# Side-chain changes in an antibody Fv directed at an ArsR-type protein

A site made largely of small polar side chains, charged groups and exposed backbone poses a difficult chemical problem: a binder must replace the hydrogen bonds these groups make with water, and has little nonpolar surface to bury in return. The site examined here spanned helices and loops of an HTH arsR-type domain-containing protein from Streptosporangiaceae. All structures and outcomes were computed from models of the interface, not measured.

Target sequence: MQMGSDIELTDAARGLLKALASDTRQQILMLFAGGIELTVGQVAERMDLAQSATSTHLATLRDGGVLASRREWKTVYYRADPARIGQALADLQAGLQACCPPAGCSPGACG

Starting Fv: VH: QITLKESGPTLVKPTQTLTLTCTVSGFSVTDNAVHWIRQPPGKALEWLGVIRIDGFTNYNAAFMSRLTITKDNSKNQVVLTMNNMDPVDTATYYCARLGGYDEYIAYWGQGTLVTVSS VL: DIQMTQSPSSLSASVGDRVTITCKASQDIDDEVAWYQQKPGKAPKLLIYDASTRATGVPDRFSGSGYGTDFTFTISSLQPEDIATYFCQQQLDVRTTFGQGTKLEIK

Predicted complex (target, then binder):
């Protein structure tokens, strides 16, 4: 992504922001603490949501790079994707520091 | 048989704190979330909040500054506490649970009318 | 939060009439809408979930449709026992919300 006068956030940073622009999805992400895997049904039970609503949220989190999924026969398991989350956070921080550095810091120096 | 029953005072003075208890049977509060919902006379249902099986709570933003929902797993009870009651808080208060299939609210208590007046 | 705007607020109809009630969501909620019937002095009863699926034991004169933001609830042939207030509800978000209700009366 270009820096300076036409700064824009990377697709990874935008995806992260979109995925987490919901208090519901923020709460869902926290269920995956510790690197555990959960199915749609397990998330729905813990969140007290319908399975259809839960599937929509999980897909949104996966599309935003926050979760990854794998299929084991007929069952889909979700887990947090720390590598993609880490990249998106780094991209977001870099973009904001290029745009709007903290007082007393130069762009990219206050990490 | 799944049942929920609200109990507590039916008359509260303005500024006082309301405490209502939901006693459940036929299921455990460790396995199912419990919602609180109220209905002012002749008006719409207002969702107040939910306590999840893990104890995490979600509150309606309009009430969250004065609302607390807690539970006692050993007594199979959920407790609603609402501070600083006002006459506009006069309503029938329900505790409720989602149905097992589609997670919509299918099991309701009978409700308890709480009147807030001097 | 997701707001549910229900119309009309009251409705008067004759036995045998087709009755239609609508709800509009403030954002896309797919099909995550329920419809409830509430008779005077009673707790609400679930009639329809996932926009169009009837709950167990609900007569087939009750139906629902819609996807996205616009949802419709229909009673195909109004019966005297259908006097009630009807509510929609969304549960896509953990902070569920209800429509303001439609009071249905028989002429």
């Amino acid at each position: 992504m270009q820096m300076g006068s036409d700064i824009e956030l990377t697709d990874a940073a935008r995806g992260l922001l979109k995925a987490l622009a919901s208090d519901t999805r923020q709460q869902i992400l926290m269920l995956f603490a510790g690197g555990i895997e959960l199915t749609v049904g397990q998330v729905a039970e813990r969140m007290d949501l319908a399975q259809s609503a839960t599937s929509t949220h999980l897909a949104t989190l996966r599309d935003g790079g926050v979760l990854a999924s794998r299929r084991e026969w007929k069952t889909v398991y979700y887990r947090a994707d720390p590598a993609r989350i880490g990249q998106a956070l780094a991209d977001l921080q870099a973009g904001l520091q290029a745009c709007c550095p903290p007082a007393g810091c130069s762009p990219g120096a206050c990490g | 048989q799944i049942t929920l029953k609200e109990s507590g005072p039916t008359l509260v003075k303005p500024t006082q704190t309301l405490t209502l208890t939901c006693t459940v049977s036929g299921f455990s509060v460790t396995d199912n979330a419990v919602h609180w919902i109220r209905q002012p006379p002749g008006k719409a249902l207002e969702w107040l909040g939910v306590i999840r099986i893990d104890g995490f709570t979600n509150y309606n933003a309009a009430f969250m500054s004065r609302l607390t929902i807690t539970k006692d797993n050993s007594k199979n009870q959920v407790v609603l506490t609402m501070n600083n009651m006002d006459p506009v808080d006069t309503a029938t208060y329900y505790c409720a649970r989602l149905g097992g299939y589609d997670e919509y609210i299918a099991y309701w208590g009978q409700g308890t009318l709480v009147t807030v007046s001097s | 939060d997701i707001q549910m705007t229900q119309s009309p607020s009251s409705l008067s109809a004759s036995v045998g009439d087709r009755v239609t009630i609508t709800c509009k969501a403030s954002q896309d909620i797919d099909d995550e809408v329920a419809w409830y019937q509430q008779k005077p002095g009673k707790a609400p009863k679930l009639l329809i979930y996932d926009a169009s699926t009837r709950a167990t034991g609900v007569p087939d004169r009750f139906s629902g449709s819609g996807y996205g933001t616009d949802f419709t609830f229909t009673i195909s042939s109004l019966q005297p026992e259908d006097i009630a207030t009807y509510f929609c509800q969304q549960q896509l978000d953990v902070r569920t919300t209800f429509g303001q209700g439609t009071k249905l009366e028989i002429k």

Numbering runs sequentially along each chain, not by an antibody scheme. Each variant was made from, and compared with, the running best, initially the starting Fv.

## 1. Heavy R52T

Heavy Arg52, in CDR-H2, hydrogen-bonded to target Gln27 and the backbone of target Arg46, and lay against target Met47. The predicted interface for R52T was far worse than that of the running best. No reliable pose emerged. Threonine was probably too short to bridge the same residues.

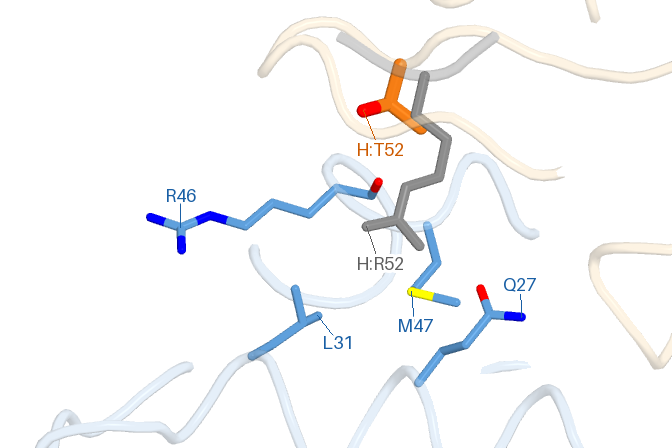
Heavy R52T, with the old side chain in gray, the new in orange, and target Gln27, Leu31, Arg46 and Met47 in blue. In every panel, a dashed line is a polar contact in that particular model; some don't hold up in repeat predictions, and the text doesn't count them.

## 2. Heavy A106D with light V33L and Q91Y

Heavy Ala106 (CDR-H3) and light Val33 (CDR-L1) had no consistent target contact, while light Gln91 (CDR-L3) grazed target Asp48, Leu49 and Ala53. With these changes, predicted binding fell sharply. The Fv could not be placed with confidence. Tyrosine may have crowded the target loop, but no single change could be blamed.

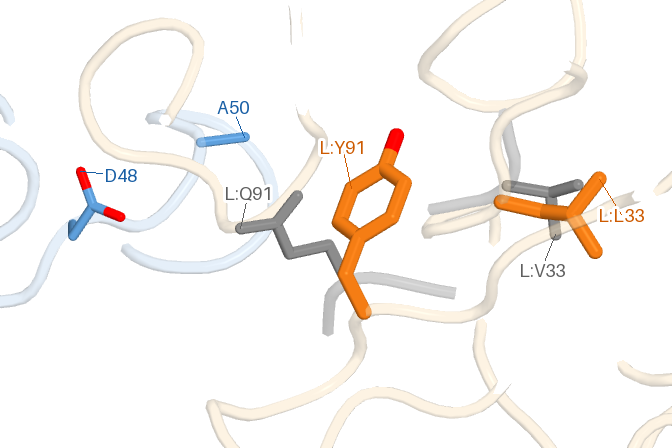
Light Q91Y and V33L, overlaid on the running best's pose, with target Asp48 and Ala50.

## 3. Heavy R52D

This change put aspartate in place of the arginine spanning target Gln27, Arg46 and Met47. In short, much worse binding was predicted. The binding geometry was uncertain. Aspartate lacks arginine's reach and hydrogen-bond donors, which plausibly accounted for the loss.

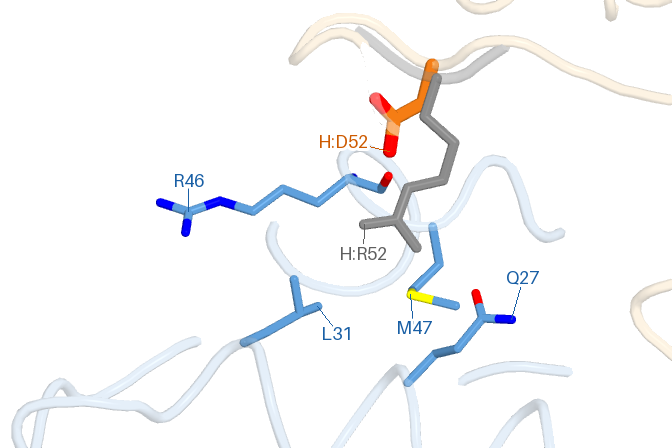
Heavy R52D, overlaid on the running best's pose, with target Gln27, Arg46 and Met47.

## 4. Heavy A33R

Heavy Ala33, in CDR-H1, rested against target Asp48. Relative to the running best, A33R greatly weakened the modelled association. No dependable pose was found. Although arginine can pair with aspartate, there was probably too little room for it here.

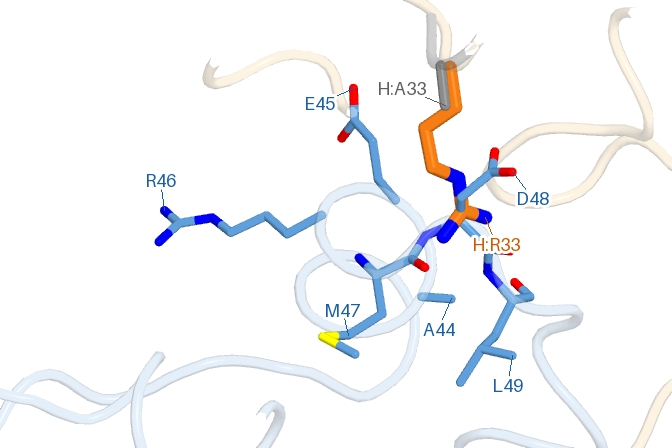
Heavy A33R, overlaid on the running best's pose, with target Ala44 through Leu49.

## 5. Heavy A33T and E103D with light D93N

Heavy Ala33 touched target Asp48, heavy Glu103 (CDR-H3) had no persistent contact, and light Asp93 (CDR-L3) hydrogen-bonded to target Thr24. The variant's computed interface was far poorer than that of the running best. Its contacts could not be assigned. Added bulk at heavy position 33 and lost charge at light position 93 were both possible causes.

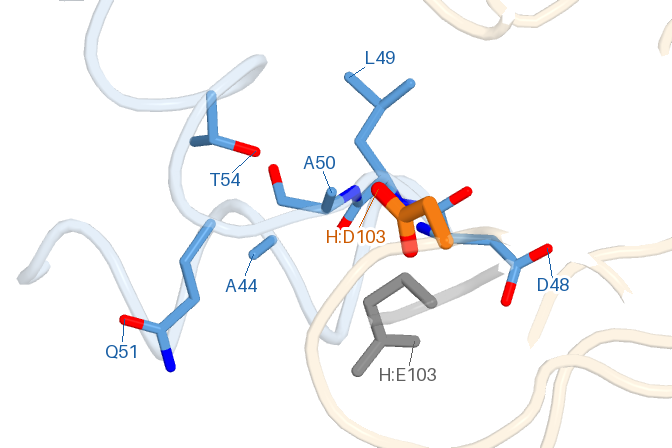
Heavy E103D, overlaid on the running best's pose, with target Asp48, Leu49, Ala50 and Gln51.

## 6. Light D93K

This change reversed the charge of light Asp93, the hydrogen-bond partner of target Thr24. Predicted binding dropped steeply, and the complex had no well-defined arrangement. Lysine's ammonium group cannot accept a hydrogen bond, so it probably could not stand in for the carboxylate.

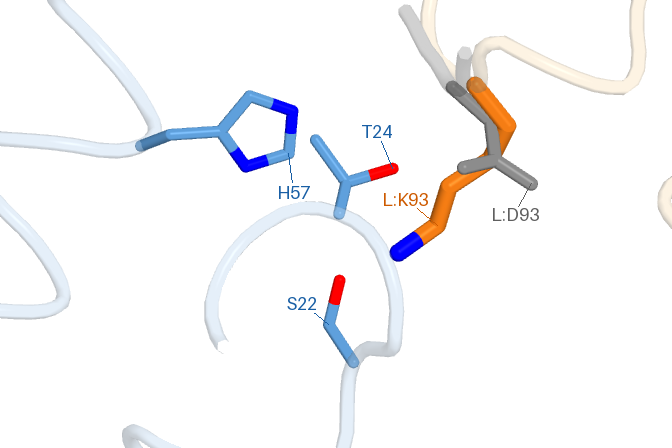
Light D93K, overlaid on the running best's pose, with target Ser22, Thr24 and His57.

## 7. Heavy D102G

Heavy Asp102, in CDR-H3, only brushed target Ala50. The prediction for D102G was essentially no change in binding, and it was not carried forward. Glycine made the same marginal contact, suggesting that the acidic side chain contributed little.

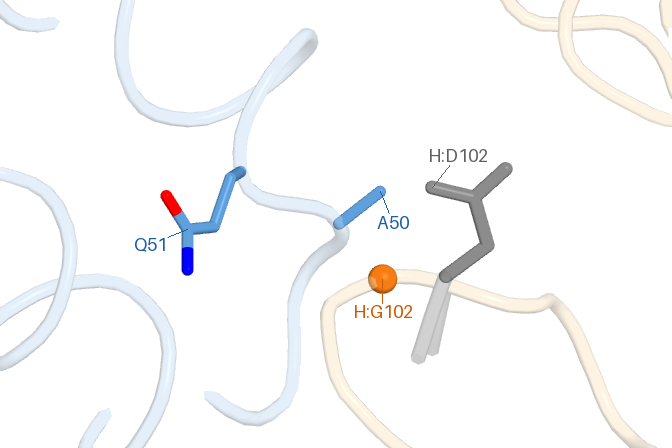
Heavy D102G with target Ala50 and Gln51.

## 8. Light D30I, D93E and V94I

Light Asp30 (CDR-L1) hydrogen-bonded to target Thr56, and light Asp93 to target Thr24. Light Val94 (CDR-L3) lay against target Thr24 and Leu49, with a backbone hydrogen bond to the former. Together, the changes strengthened the predicted association, and the variant became the running best.

Light Ile30 now rested on target Thr56, and light Glu93 hydrogen-bonded to both target Ser22 and Thr24. Light Ile94 kept valine's contacts and also reached target Met47. Elsewhere, heavy Leu98 met target Leu49, heavy Tyr101 formed a backbone-to-backbone hydrogen bond with target Gln51, and light Asp50 hydrogen-bonded to target Ser52. A longer acid and more nonpolar contact plausibly improved the fit, although the contributions were not separated.

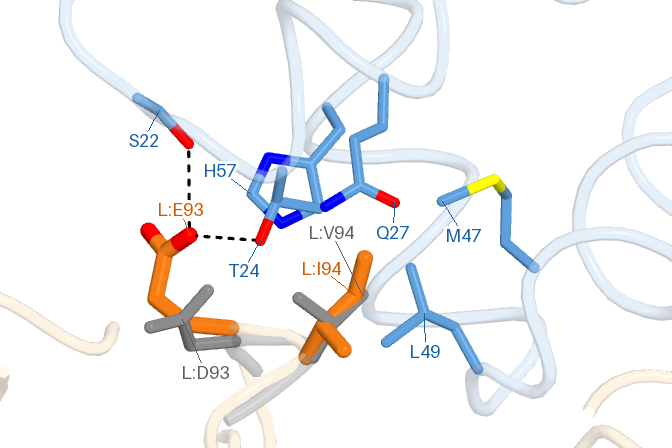
Light V94I and D93E with target Ser22, Thr24, Met47 and Leu49.

## 9. Light E93S

Light Glu93 engaged target Ser22 and Thr24. The modelled interface for E93S was much worse than that of the running best. No trustworthy pose resulted. Serine can form hydrogen bonds, but probably lacked the charge or reach to hold these partners.

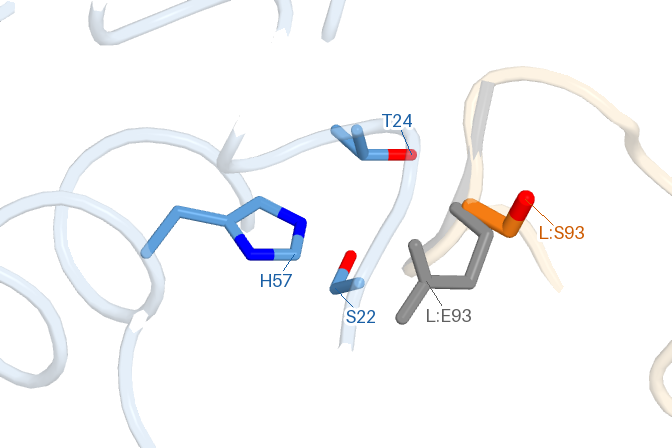
Light E93S with target Ser22, Thr24 and His57.

## 10. Light E93T

Threonine replaced the same glutamate, bonded to target Ser22 and Thr24. Expected binding went down markedly, and the Fv's placement was unresolved. As with serine, a short, neutral hydroxyl side chain appeared to be a poor substitute for a carboxylate.

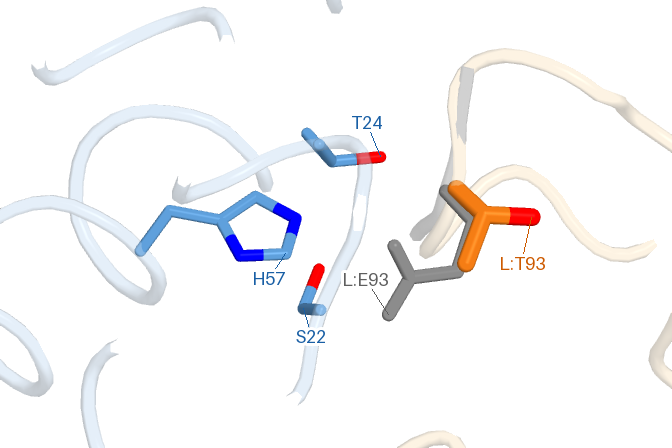
Light E93T, overlaid on the running best's pose, with target Ser22, Thr24 and His57.

## 11. Heavy F56L and N58S with light E93L

In CDR-H2, heavy Phe56 skimmed target Gln27 and heavy Asn58 hydrogen-bonded to it; light Glu93 held target Ser22 and Thr24. In brief, far worse binding was predicted. The model gave no reliable contacts. Losing the carboxylate may have been enough, given variants 9 and 10, but the heavy-chain changes could also have contributed.

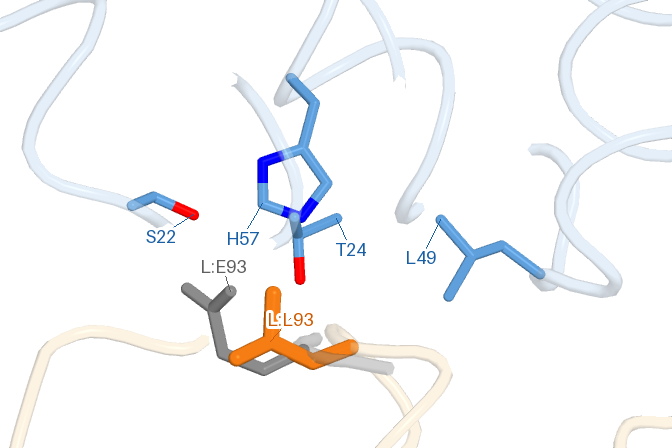
Light E93L, overlaid on the running best's pose, with target Ser22, Thr24, Leu49 and His57.

## 12. Light L92N

Light Leu92, in CDR-L3, nestled against target Ala53, Thr56 and His57, and its backbone hydrogen-bonded to that histidine. Relative to the running best, L92N severely weakened the computed association. No convincing pose was obtained. Asparagine is similar in size but polar, so this helical patch probably favored a nonpolar partner.

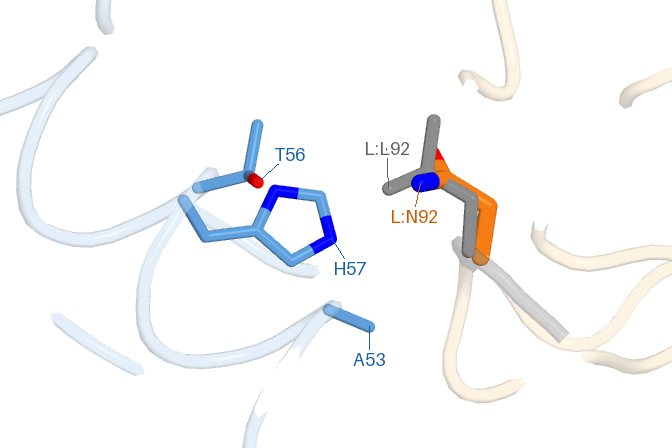
Light L92N with target Ala53, Thr56 and His57.

## 13. Light I30K, E32D and E93D

Light Ile30 touched target Thr56, and light Glu93 bonded to target Ser22 and Thr24. Light Glu32 (CDR-L1) lay against target Ser52 and Ala53, hydrogen-bonding to the serine and the alanine's backbone. The predicted interface was far inferior to that of the running best, and its geometry was uncertain. Shortening both acids may have broken hydrogen bonds, and lysine may have fitted poorly. Light Asp93 had supported a defined pose in the starting Fv, so it was unlikely to be the whole explanation.

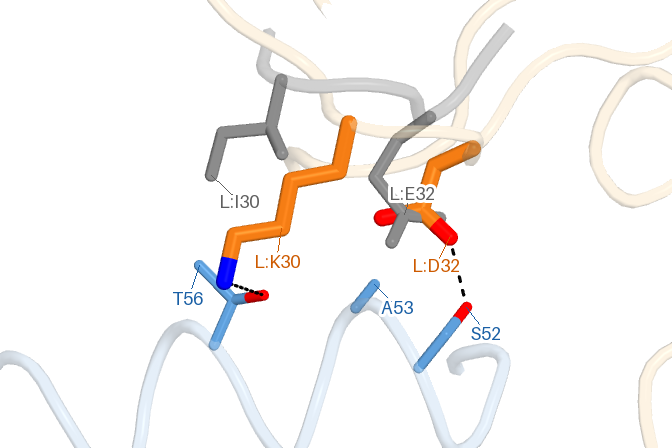
Light E32D and I30K with target Ser52, Ala53 and Thr56.

## 14. Heavy R52V

Heavy Arg52 still linked target Gln27, Arg46 and Met47. With R52V, predicted binding went down. Valine made only glancing contact with target Arg46 and Met47, and both of arginine's hydrogen bonds disappeared. The contacts gained in variant 8 by heavy Leu98, heavy Tyr101 and light Asp50 were also lost, suggesting that arginine helped seat the wider interface.

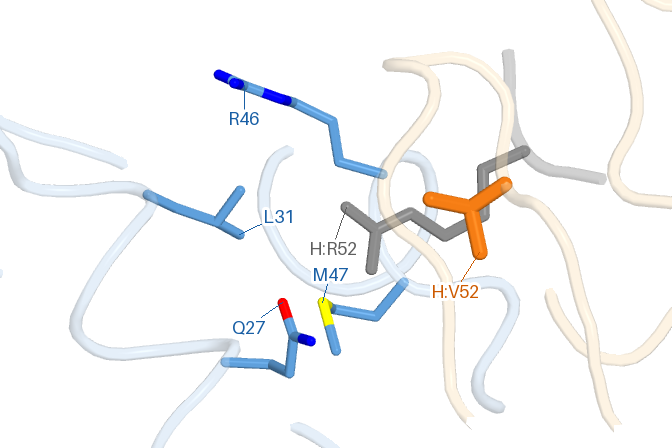
Heavy R52V with target Gln27, Leu31, Arg46 and Met47.

## 15. Heavy N32R

Heavy Asn32, in CDR-H1, made no sustained contact with the target. The prediction for N32R was better binding, and the change entered the running best. Arginine touched target Asp48 only lightly. Charge attraction may have helped, but the contacts alone did not explain the gain.

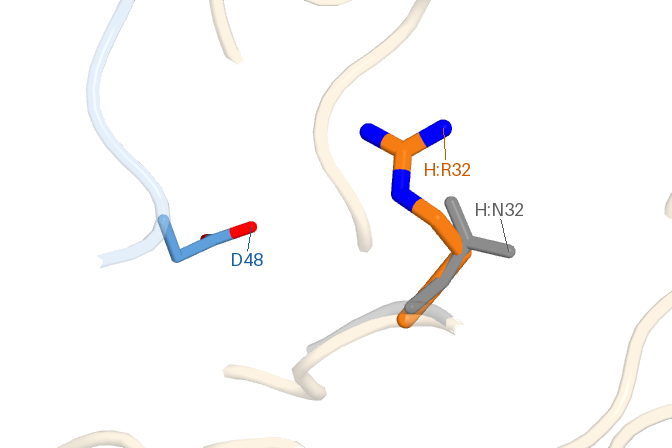
Heavy N32R with target Asp48.

## 16. Heavy A33G

This change removed the methyl group of heavy Ala33, which sat against target Asp48. Relative to the running best, A33G strengthened the modelled association, and it was retained. The glycine backbone hydrogen-bonded to target Asp48. Heavy Val50, Ile53 and Tyr104 gained contacts with target Asp48, Arg46 and Ala50, respectively, while light Ile94 lost its packing against target Thr24. Removing the methyl probably let the target loop settle closer, consistent with the poor predictions for both variants carrying larger residues here.

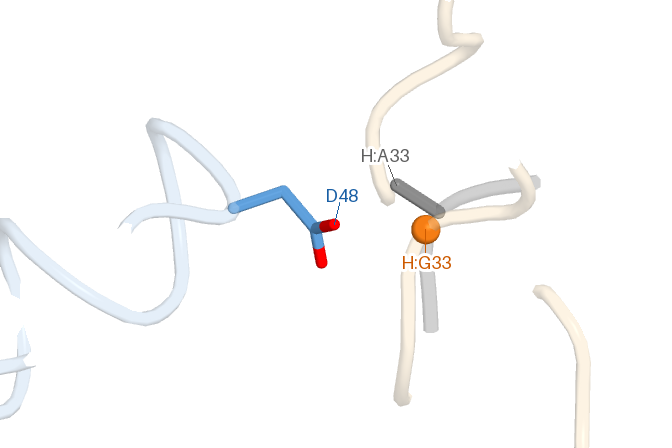
Heavy A33G with target Asp48.

## The resulting design

The best design overall was variant 16, carrying heavy N32R and A33G with light D30I, D93E and V94I. It was predicted to bind far better than the starting Fv, and its interface was modelled with confidence.

Final Fv: VH: QITLKESGPTLVKPTQTLTLTCTVSGFSVTDRGVHWIRQPPGKALEWLGVIRIDGFTNYNAAFMSRLTITKDNSKNQVVLTMNNMDPVDTATYYCARLGGYDEYIAYWGQGTLVTVSS VL: DIQMTQSPSSLSASVGDRVTITCKASQDIIDEVAWYQQKPGKAPKLLIYDASTRATGVPDRFSGSGYGTDFTFTISSLQPEDIATYFCQQQLEIRTTFGQGTKLEIK

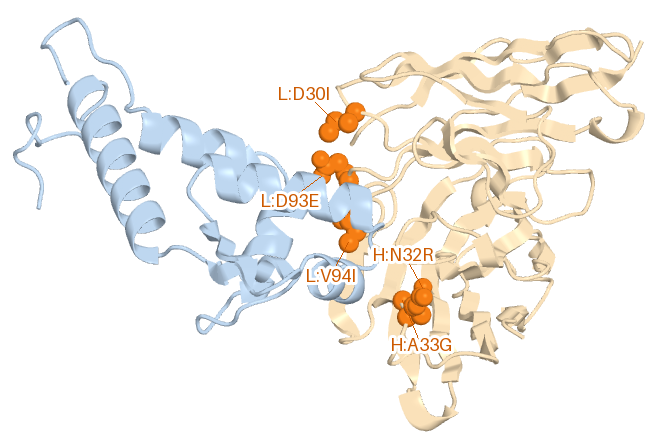
The whole final complex, with the target in pale blue, the Fv in pale orange, and side chains that differ from the start as orange spheres.

## What the target asked of a binder

On the heavy chain, the predictions favored a long hydrogen-bond donor at position 52, where arginine spanned target Gln27, Arg46 and Met47. They also favored leaving room for target Asp48, which was held by the backbone of heavy Gly33 and by heavy His35, with heavy Arg32 nearby. Heavy Asn58 hydrogen-bonded to target Gln27 and heavy Asp54 formed a salt bridge with target Arg46, though neither was tested alone.

On the light chain, the predictions favored nonpolar leucine at position 92 and an acid at position 93, where glutamate reached both target Ser22 and Thr24. Light Ile30, Glu32 and Ile94 also carried contacts, but were assessed only in combined changes.

The modelled results argued against shortening heavy Arg52, adding bulk at heavy position 33, making light position 92 polar, or removing the negative charge at light position 93.